Researcher: Which surface of the target, an S24 family peptidase from Coriobacteriia, does this 64-residue minibinder cover?

The target sequence is MDQIDPVTKKPKGSPYMPAGAMPVVASSATVPLLTLGRVHAGSLADEEEVAHRVEVPASVCAGHPRAFALEVEGDCMNRVIPEGSHVLVDPDRQPANGSIAVVETEDYRAVMRRWYKGSTKLMLSADSFEDYEDMIFGMDDGPVRVIGTVVWFQAADEME

The starting binder is SEFMDTSIEVMIAHSYAVTAGTPEAKQEAKDFINSVIKKYENSKNKKVKKLVEILYEILEELSQ

Co-folded model of the target and the binder:
């Protein structure tokens, strides 16, 4: 079995291949996921947004078969996830403390924030180079609907 | 809102369908899609109606 496709590619293997070792080429199969919206900008689906597809590694999707992709609008998490990235959101995974969650807060807004839940409070915190106030929800606040947990992201720009 | 909820379910349905690798997984995806269609098929919201059309398209692809 060929580990490298000699017709179509320059070597793409790990930069750490030892001299004389047989290269290991991981499968790079992808699946196209339909995306209908953005996180952080309010509505997940804008009235005239064009649906598009984003390619996600098949191995990631296999571990999260109901996860779906959203485009990141804004810079609330840009220490970790750059604006314009796509996040893979798993609706079957409840966030743990420190996880990045997508939640619907008020009036059809979907925000992407770090999740910190204590005994009496939930805090949704940005992880940004810009200043954002924490969103704090106590026992007297209305429910916060968890849309899902971010389990993967892809930057918009190719990197070398 | 009904539009946001339907949009989320369409994205889930599509992901479920394209990742289904076995006949059992494909049937589970079809069952999910049908449940979402039944939930929204009588909506008067034009945007929701368009989303339901996408669900029918996904269902057709799974059946072929």
């Amino acid at each position: 079995m060929d580990q490298i496709d000699p017709v179509t590619k320059k070597p793409k293997g790990s930069p750490y291949m030892p001299a004389g070792a047989m290269p290991v080429v991981a499968s790079s199969a992808t699946v196209p996921l339909l995306t209908l919206g953005r996180v952080h900008a309010g509505s997940l689906a804008d009235e005239e947004e064009v649906a598009h597809r984003v390619e996600v590694p098949a191995s990631v999707c296999a571990g999260h078969p109901r996860a779906f992709a959203l485009e990141v609008e804004g810079d609330c998490m840009n220490r970790v996830i750059p604006e314009g990235s796509h996040v893979l959101v798993d609706p079957d995974r409840q966030p743990a403390n420190g996880s990045i969650a997508v939640v619907e807060t008020e009036d059809y807004r979907a925000v992407m924030r770090r999740w910190y839940k204590g005994s009496t409070k939930l805090m949704l915190s940005a992880d940004s180079f810009e200043d954002y106030e924490d969103m704090i929800f106590g026992m007297d606040d209305g429910p916060v609907r968890v849309i899902g947990t971010v389990v993967w992201f892809q930057a918009a720009d190719e990197m070398e | 809102s009904e539009f946001m909820d339907t949009s989320i379910e369409v994205m889930i349905a599509h992901s479920y369908a394209v990742t289904a690798g076995t006949p059992e997984a494909k049937q589970e995806a079809k069952d999910f899609i049908n449940s979402v269609i039944k939930k929204y098929e009588n909506s008067k919201n034009k945007k929701v109606k368009k989303l339901v059309e996408i669900l029918y398209e996904i269902l057709e692809e799974l059946s072929q």

Modeller: It covers a largely hydrophobic patch of strands and loops, edged with charged residues. The binder's first helix lies across target Leu33 to Leu36 and Pro65 to Leu70, reaching Ile147. Every structure here, like every gain, loss or neutral effect, is a computational estimate rather than a measurement.

Researcher: The best design so far is our reference. Binder His14 rests against target Leu33 and Leu34 and hydrogen-bonds to the Leu34 backbone. Should H14D bind worse?

Modeller: Yes, far worse by prediction, with no reliable placement on the target. Aspartate is probably too short to keep that bond, and its charge suits leucines poorly.

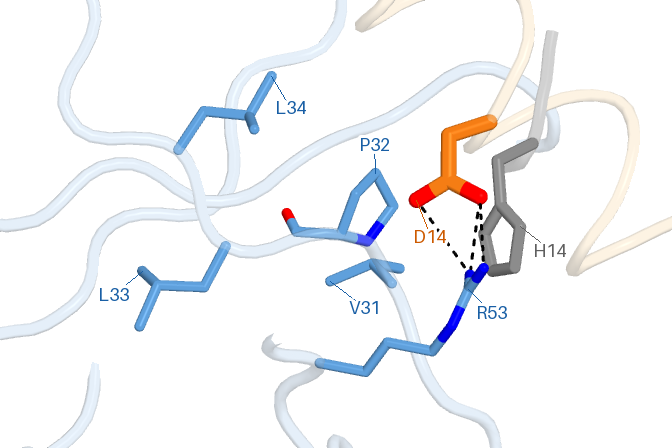
H14D beside target Leu33 and Leu34, with the old side chain gray, the new one orange and target residues blue. Here and below, any dashes link polar atoms that lie close in one sampled model; some don't hold up in repeat predictions, and the text doesn't count them.

Researcher: Binder Met11 nestles among target Thr35, Leu36, Phe68 and Leu70. What is the effect of M11L?

Modeller: Negative, in the predictions. Leucine picks up target Leu34 but loses Leu70, and binder Ser15 loses its hydrogen bond to the target's Pro65 backbone. Methionine's longer, flexible chain seems to reach further in.

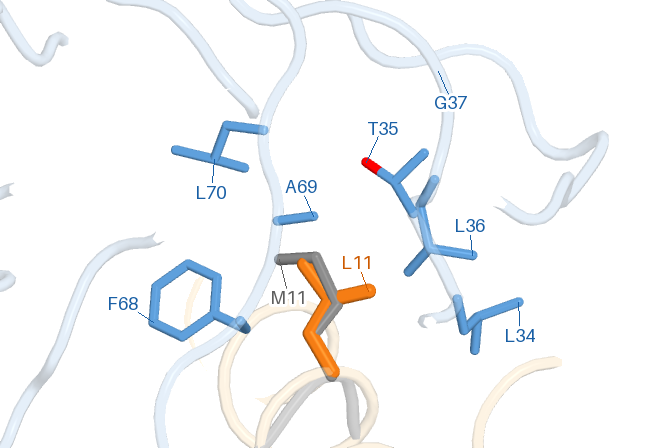
M11L among target Leu34, Thr35, Leu36, Phe68 and Leu70.

Researcher: Is S7T+I12E+H14R+V18E worth it? Besides His14, it replaces binder Ile12, which contacts target Arg66, Phe68 and Pro91, and Ser7 and Val18, which only graze the target.

Modeller: Probably not; binding is predicted to fall sharply, and no convincing complex forms. Charges facing nonpolar surface are a likely cause, though no single substitution can be blamed.

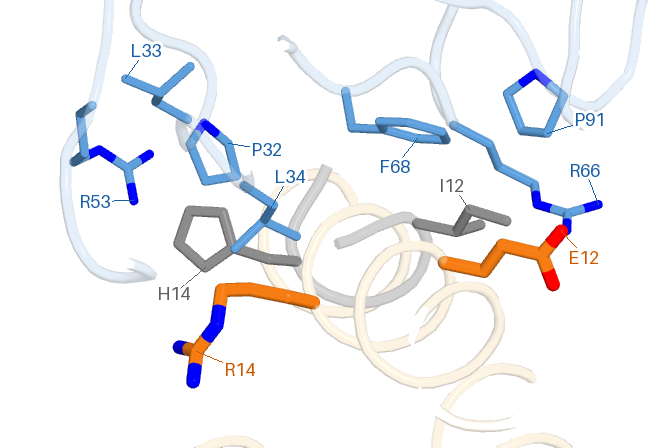
H14R and I12E near target Leu33, Leu34, Arg66, Phe68 and Pro91.

Researcher: Binder Phe3 touches target Ala45, and binder Met4 touches target Leu44, Glu104 and Ile147. Would F3Y+M4F bind worse than the reference?

Modeller: No, it is predicted to bind better, and becomes the reference. Phe4 keeps methionine's partners and adds target Ala110, while Tyr3 just brushes target Asp46, Glu47 and Glu49. The ring at position 4 may cover more surface, but the two effects aren't separated.

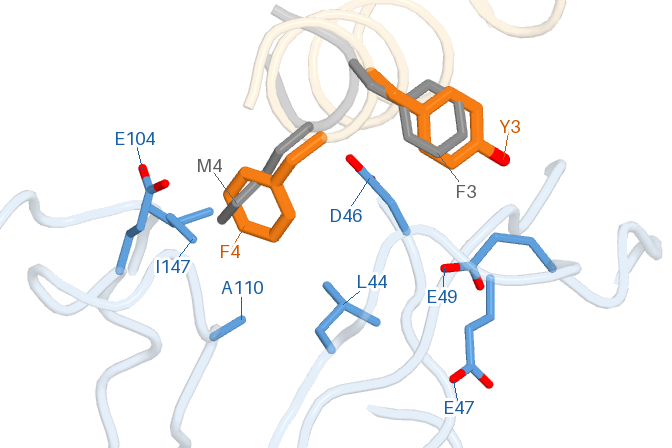
F3Y+M4F near target Leu44, Glu47, Glu104, Ala110 and Ile147.

Researcher: What does I12W+K47Y do? Binder Ile12 sits against target Arg66, Phe68 and Pro91, and Lys47, in the binder's third helix, hydrogen-bonds to the target's Asp46 backbone.

Modeller: The computed effect is strongly negative. Trp12 loses target Phe68, Tyr47 finds no lasting partner, and binder Thr19 leaves target Cys61. Tryptophan may be too bulky here, although the lost hydrogen bond could also matter.

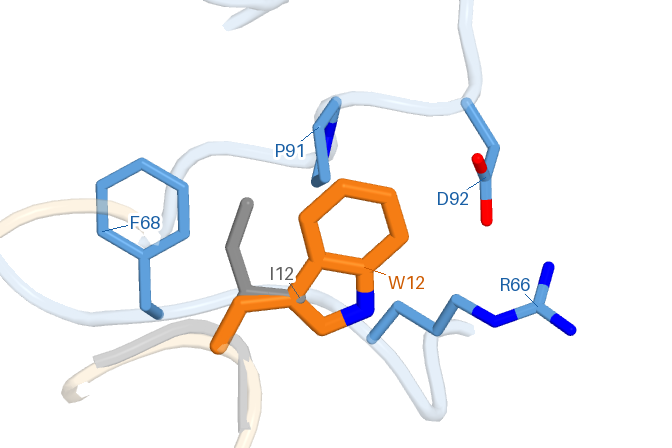
I12W beside target Arg66, Phe68 and Pro91.

Researcher: Is I12L+T19L worthwhile? It replaces that same isoleucine and binder Thr19, which touches target Cys61 and hydrogen-bonds to the Pro65 backbone.

Modeller: Probably not; expect much weaker binding. Leu12 loses target Arg66, while Leu19 meets target Val31, Cys61 and Pro65. Binder Tyr16 trades its backbone hydrogen bond with target Pro65 for a bond to Arg66. Either leucine might shift how the helix sits.

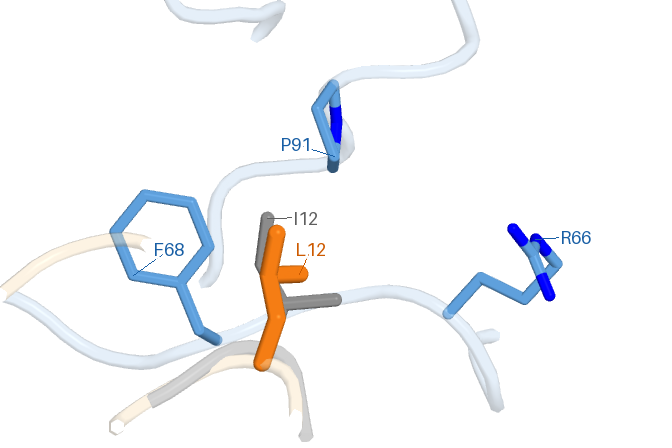
I12L beside target Arg66, Phe68 and Pro91.

Researcher: Binder Ala20, late in the first helix, has no consistent target contact. Should A20I weaken binding?

Modeller: No, the prediction is stronger binding, so this mutant is the new reference. Ile20 and binder Tyr16 both settle against target Pro65, and binder Ile54 meets target Leu36 and Ala51. The added nonpolar contact plausibly outweighs the hydrogen bond that binder Thr19 loses.

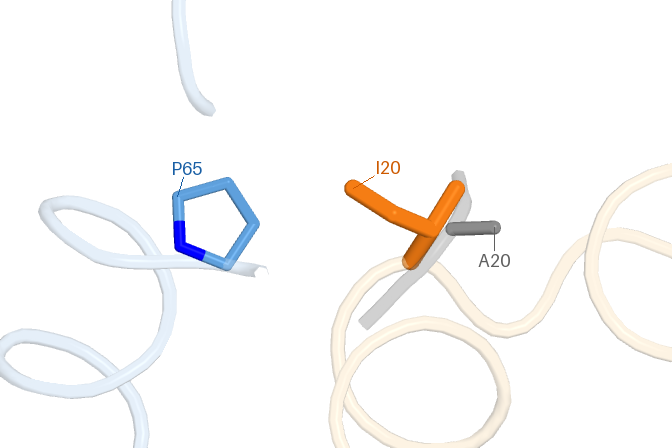
A20I beside target Pro65.

Researcher: Binder Val10 and Ile54 both touch target Leu36, with Ile54 also reaching target Ala51. Briefly, what is the effect of V10Y+I54D?

Modeller: Very negative, as modelled. The binder sits differently, and neither new residue holds a contact. A large ring and a charge together probably disrupt the snug cover over target Leu36.

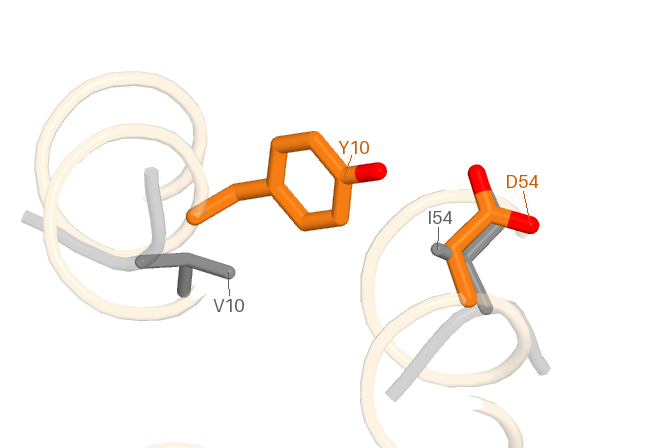
V10Y+I54D, with the old binder laid onto the new pose and no target residue close enough to draw.

Researcher: Binder Ser15 hydrogen-bonds to the backbone of target Ala67. Is S15F worth making?

Modeller: Probably not; a large loss is predicted, with no dependable binding position. Phenylalanine's side chain cannot make that bond and likely has no room so close to the target backbone.

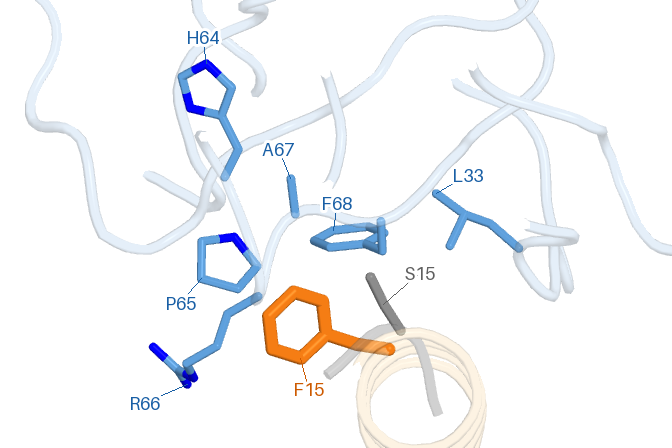
S15F laid onto the earlier design's pose, near target Pro65, Arg66, Ala67 and Phe68.

Researcher: Binder Phe4 contacts target Leu44, Glu104, Ala110 and Ile147. Binder Tyr16 lies on target Pro65 and Arg66, with a backbone hydrogen bond to Pro65. Should F4V+Y16L bind worse?

Modeller: Yes, it is expected to be far worse. Val4 retains only target Leu44, and Leu16 keeps both neighbours but loses the bond. Binder Val18, Thr19 and Ile54 also lose contacts, suggesting a wider loosening that either substitution could cause.

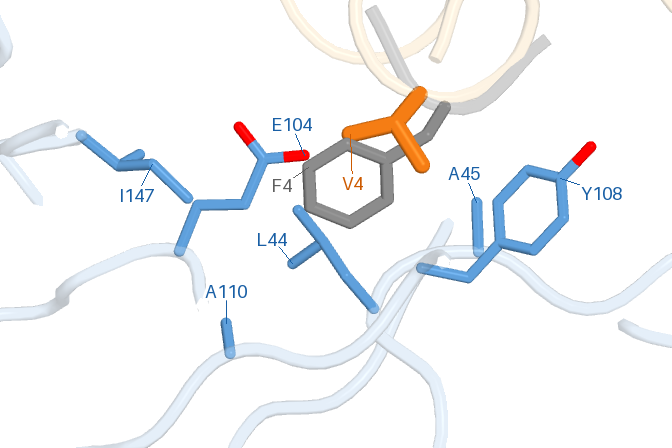
F4V near target Leu44, Glu104, Ala110 and Ile147.

Researcher: Asn45 sits in a binder loop without a regular target partner. Your word for N45D?

Modeller: Neutral, by prediction, so the reference stays. Aspartate doesn't engage the target either, which probably explains it.

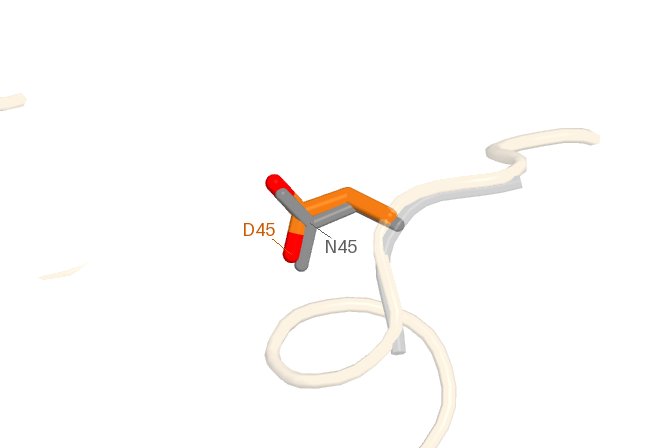
N45D, with no target residue near enough to show.

Researcher: Is S1P+I12M+Y16E+L51F worth a try? Binder Ser1 touches target Tyr108, and binder Leu51 skims target Leu36. Binder Ile12 and Tyr16 together cover target Pro65, Arg66, Phe68 and Pro91.

Modeller: Probably not; computed binding drops steeply, and the binder has no clear placement. Changing positions 12 and 16 together may undo the packing around target Arg66, but the other substitutions could contribute.

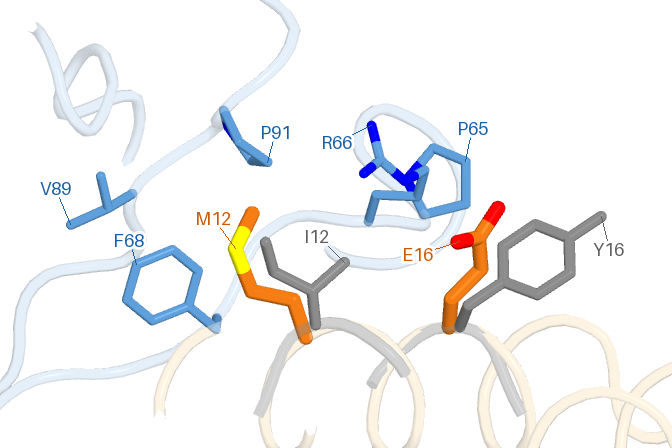
I12M and Y16E laid onto the earlier design's pose, near target Pro65, Arg66, Phe68 and Pro91.

Researcher: Binder Asn34, Glu41 and Val48 make no sustained target contact, while Ile58, in the third helix, touches target Leu34. Should N34K+E41K+V48W+I58V bind worse?

Modeller: No, better binding is predicted, and it becomes the reference. Val58 still touches target Leu34 and the other new residues remain unengaged, so the contacts don't explain the gain.

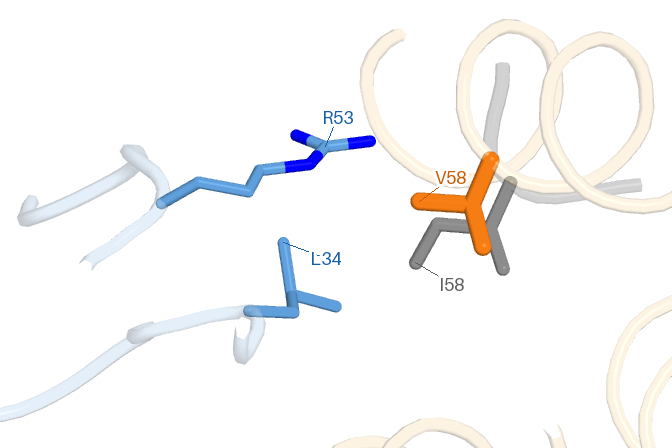
I58V beside target Leu34 and Arg53.

Researcher: What is the effect of M11I+I12F? Binder Met11 still contacts target Thr35, Leu36, Phe68 and Leu70, and binder Ile12 contacts target Arg66, Phe68 and Pro91.

Modeller: Strongly negative in the predictions, with no trustworthy complex. Both replacements are hydrophobic, which suggests that shape also matters around target Phe68.

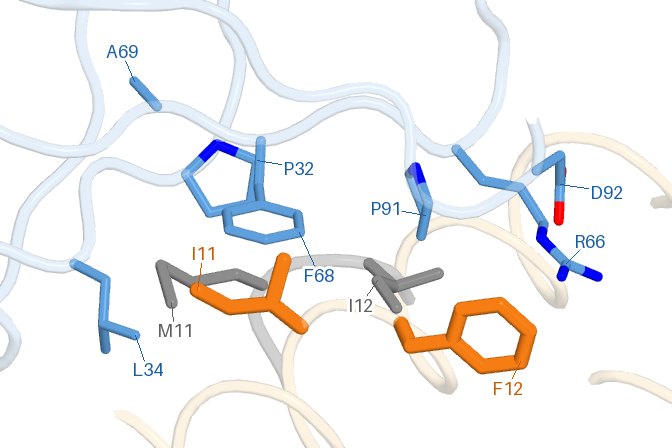
M11I+I12F near target Leu34, Arg66, Phe68 and Pro91.

Researcher: Is F4Q+H14I+K47Y+V58N worth it? Binder Phe4 now lies against target Arg109, Ala110 and Ile147, binder Lys47 against target Glu47, and binder His14 and Val58 both meet target Leu34.

Modeller: Probably not; binding is expected to be much weaker, and no arrangement is credible. Isoleucine cannot supply histidine's hydrogen bond to the target backbone, which is one possible cause among several.

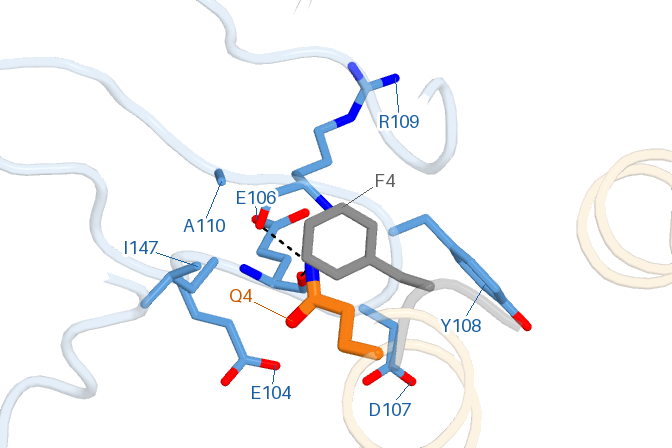
F4Q near target Arg109, Ala110 and Ile147.

Researcher: Should I12Y alone bind worse, given that binder Ile12 touches target Arg66, Phe68 and Pro91?

Modeller: Yes, far worse than the reference, as modelled. Tyrosine keeps only target Arg66. Like tryptophan, it loses Phe68, so a large ring apparently fits this spot poorly.

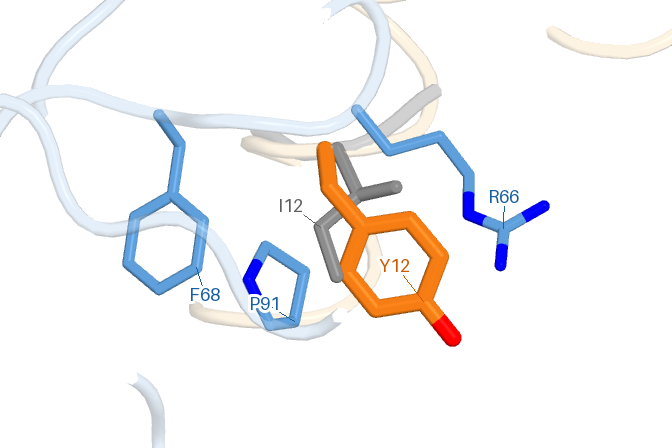
I12Y beside target Arg66, Phe68 and Pro91.

Researcher: And F4N? It removes the binder's ring from target Arg109, Ala110 and Ile147.

Modeller: Neutral is the prediction, and the reference keeps Phe4. Asn4 merely grazes target Leu44, so the ring's contacts seem dispensable in this design. That cautions against attributing the earlier combined results to position 4.

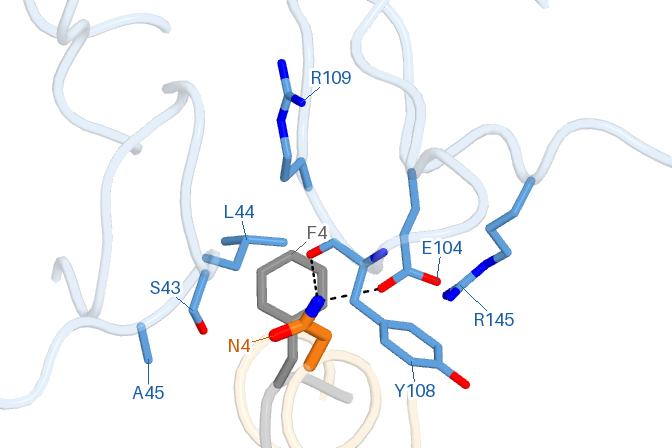
F4N near target Leu44, Glu104 and Arg109.

Researcher: Is M11Y+Y16F worth pursuing? Binder Met11 reaches between target Leu36, Phe68 and Leu70, and binder Tyr16 lies along target Pro65 and Arg66.

Modeller: Probably not; a severe loss is predicted, without a well-defined complex. Phenylalanine could in principle keep the backbone bond at position 16, so crowding by Tyr11 seems the likelier cause, though it isn't isolated.

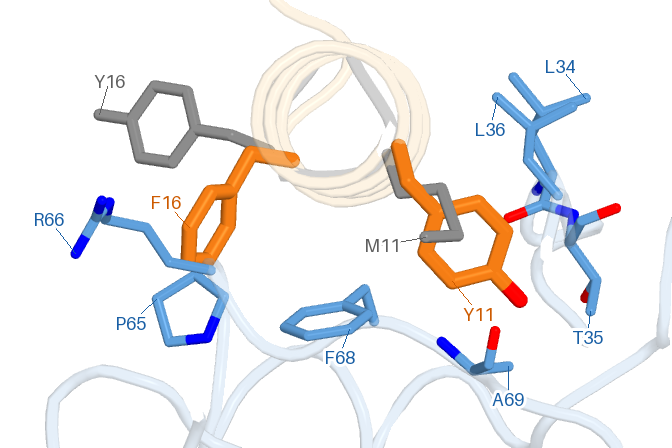
M11Y+Y16F laid onto the earlier design's pose, near target Leu36, Pro65, Arg66 and Phe68.

Researcher: Binder Ser7 now touches target Leu36, and binder Thr19 touches target Cys61 and Pro65. Should S7T+T19V bind worse?

Modeller: No, predicted binding is about the same, and the reference stands. Both new residues keep those contacts, presumably because their shapes change little.

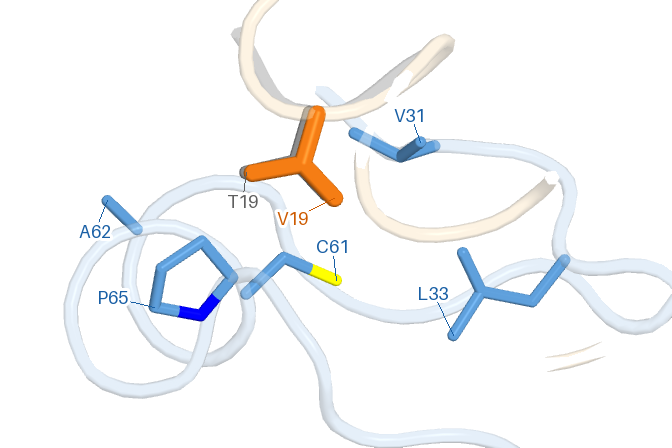
T19V beside target Cys61 and Pro65.

Researcher: Which design is best overall?

Modeller: The one carrying F3Y+M4F+A20I+N34K+E41K+V48W+I58V. It is predicted to bind far better than the start, with a confidently modelled interface.

Its sequence is SEYFDTSIEVMIAHSYAVTIGTPEAKQEAKDFIKSVIKKYKNSKNKKWKKLVEILYEVLEELSQ

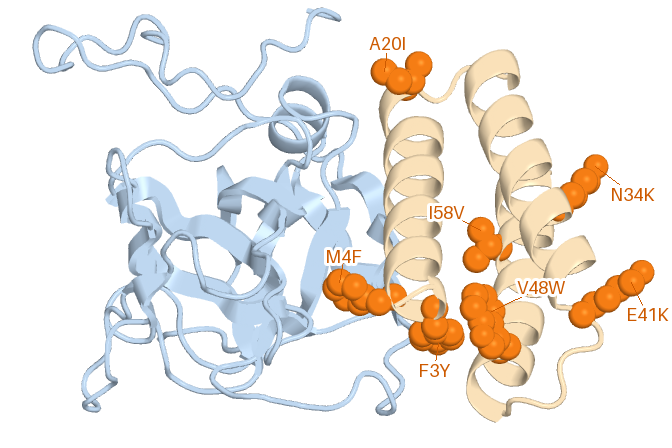
The whole final complex, with the target pale blue, the binder pale orange and side chains that differ from the start as orange spheres.

Researcher: What does this target want from a binder?

Modeller: The predictions favor a closely fitted first helix. At its centre, flexible Met11 and branched Ile12 meet target Phe68, while binder His14 and small Ser15 hydrogen-bond to the target backbone. A lone substitution at each of these positions lowers predicted binding.

They also favor a nonpolar side chain such as Ile20 against target Pro65. Binder Tyr16 on that same loop, and Val10 and Ile54 over target Leu36, look worth keeping, though the evidence comes from combined substitutions. Binder positions 4, 7, 19 and 45 tolerate at least some change.

The changes to avoid are charges facing the hydrophobic patch, large rings at binder positions 12 and 15 and probably 11, and even modest reshaping of the central side chains.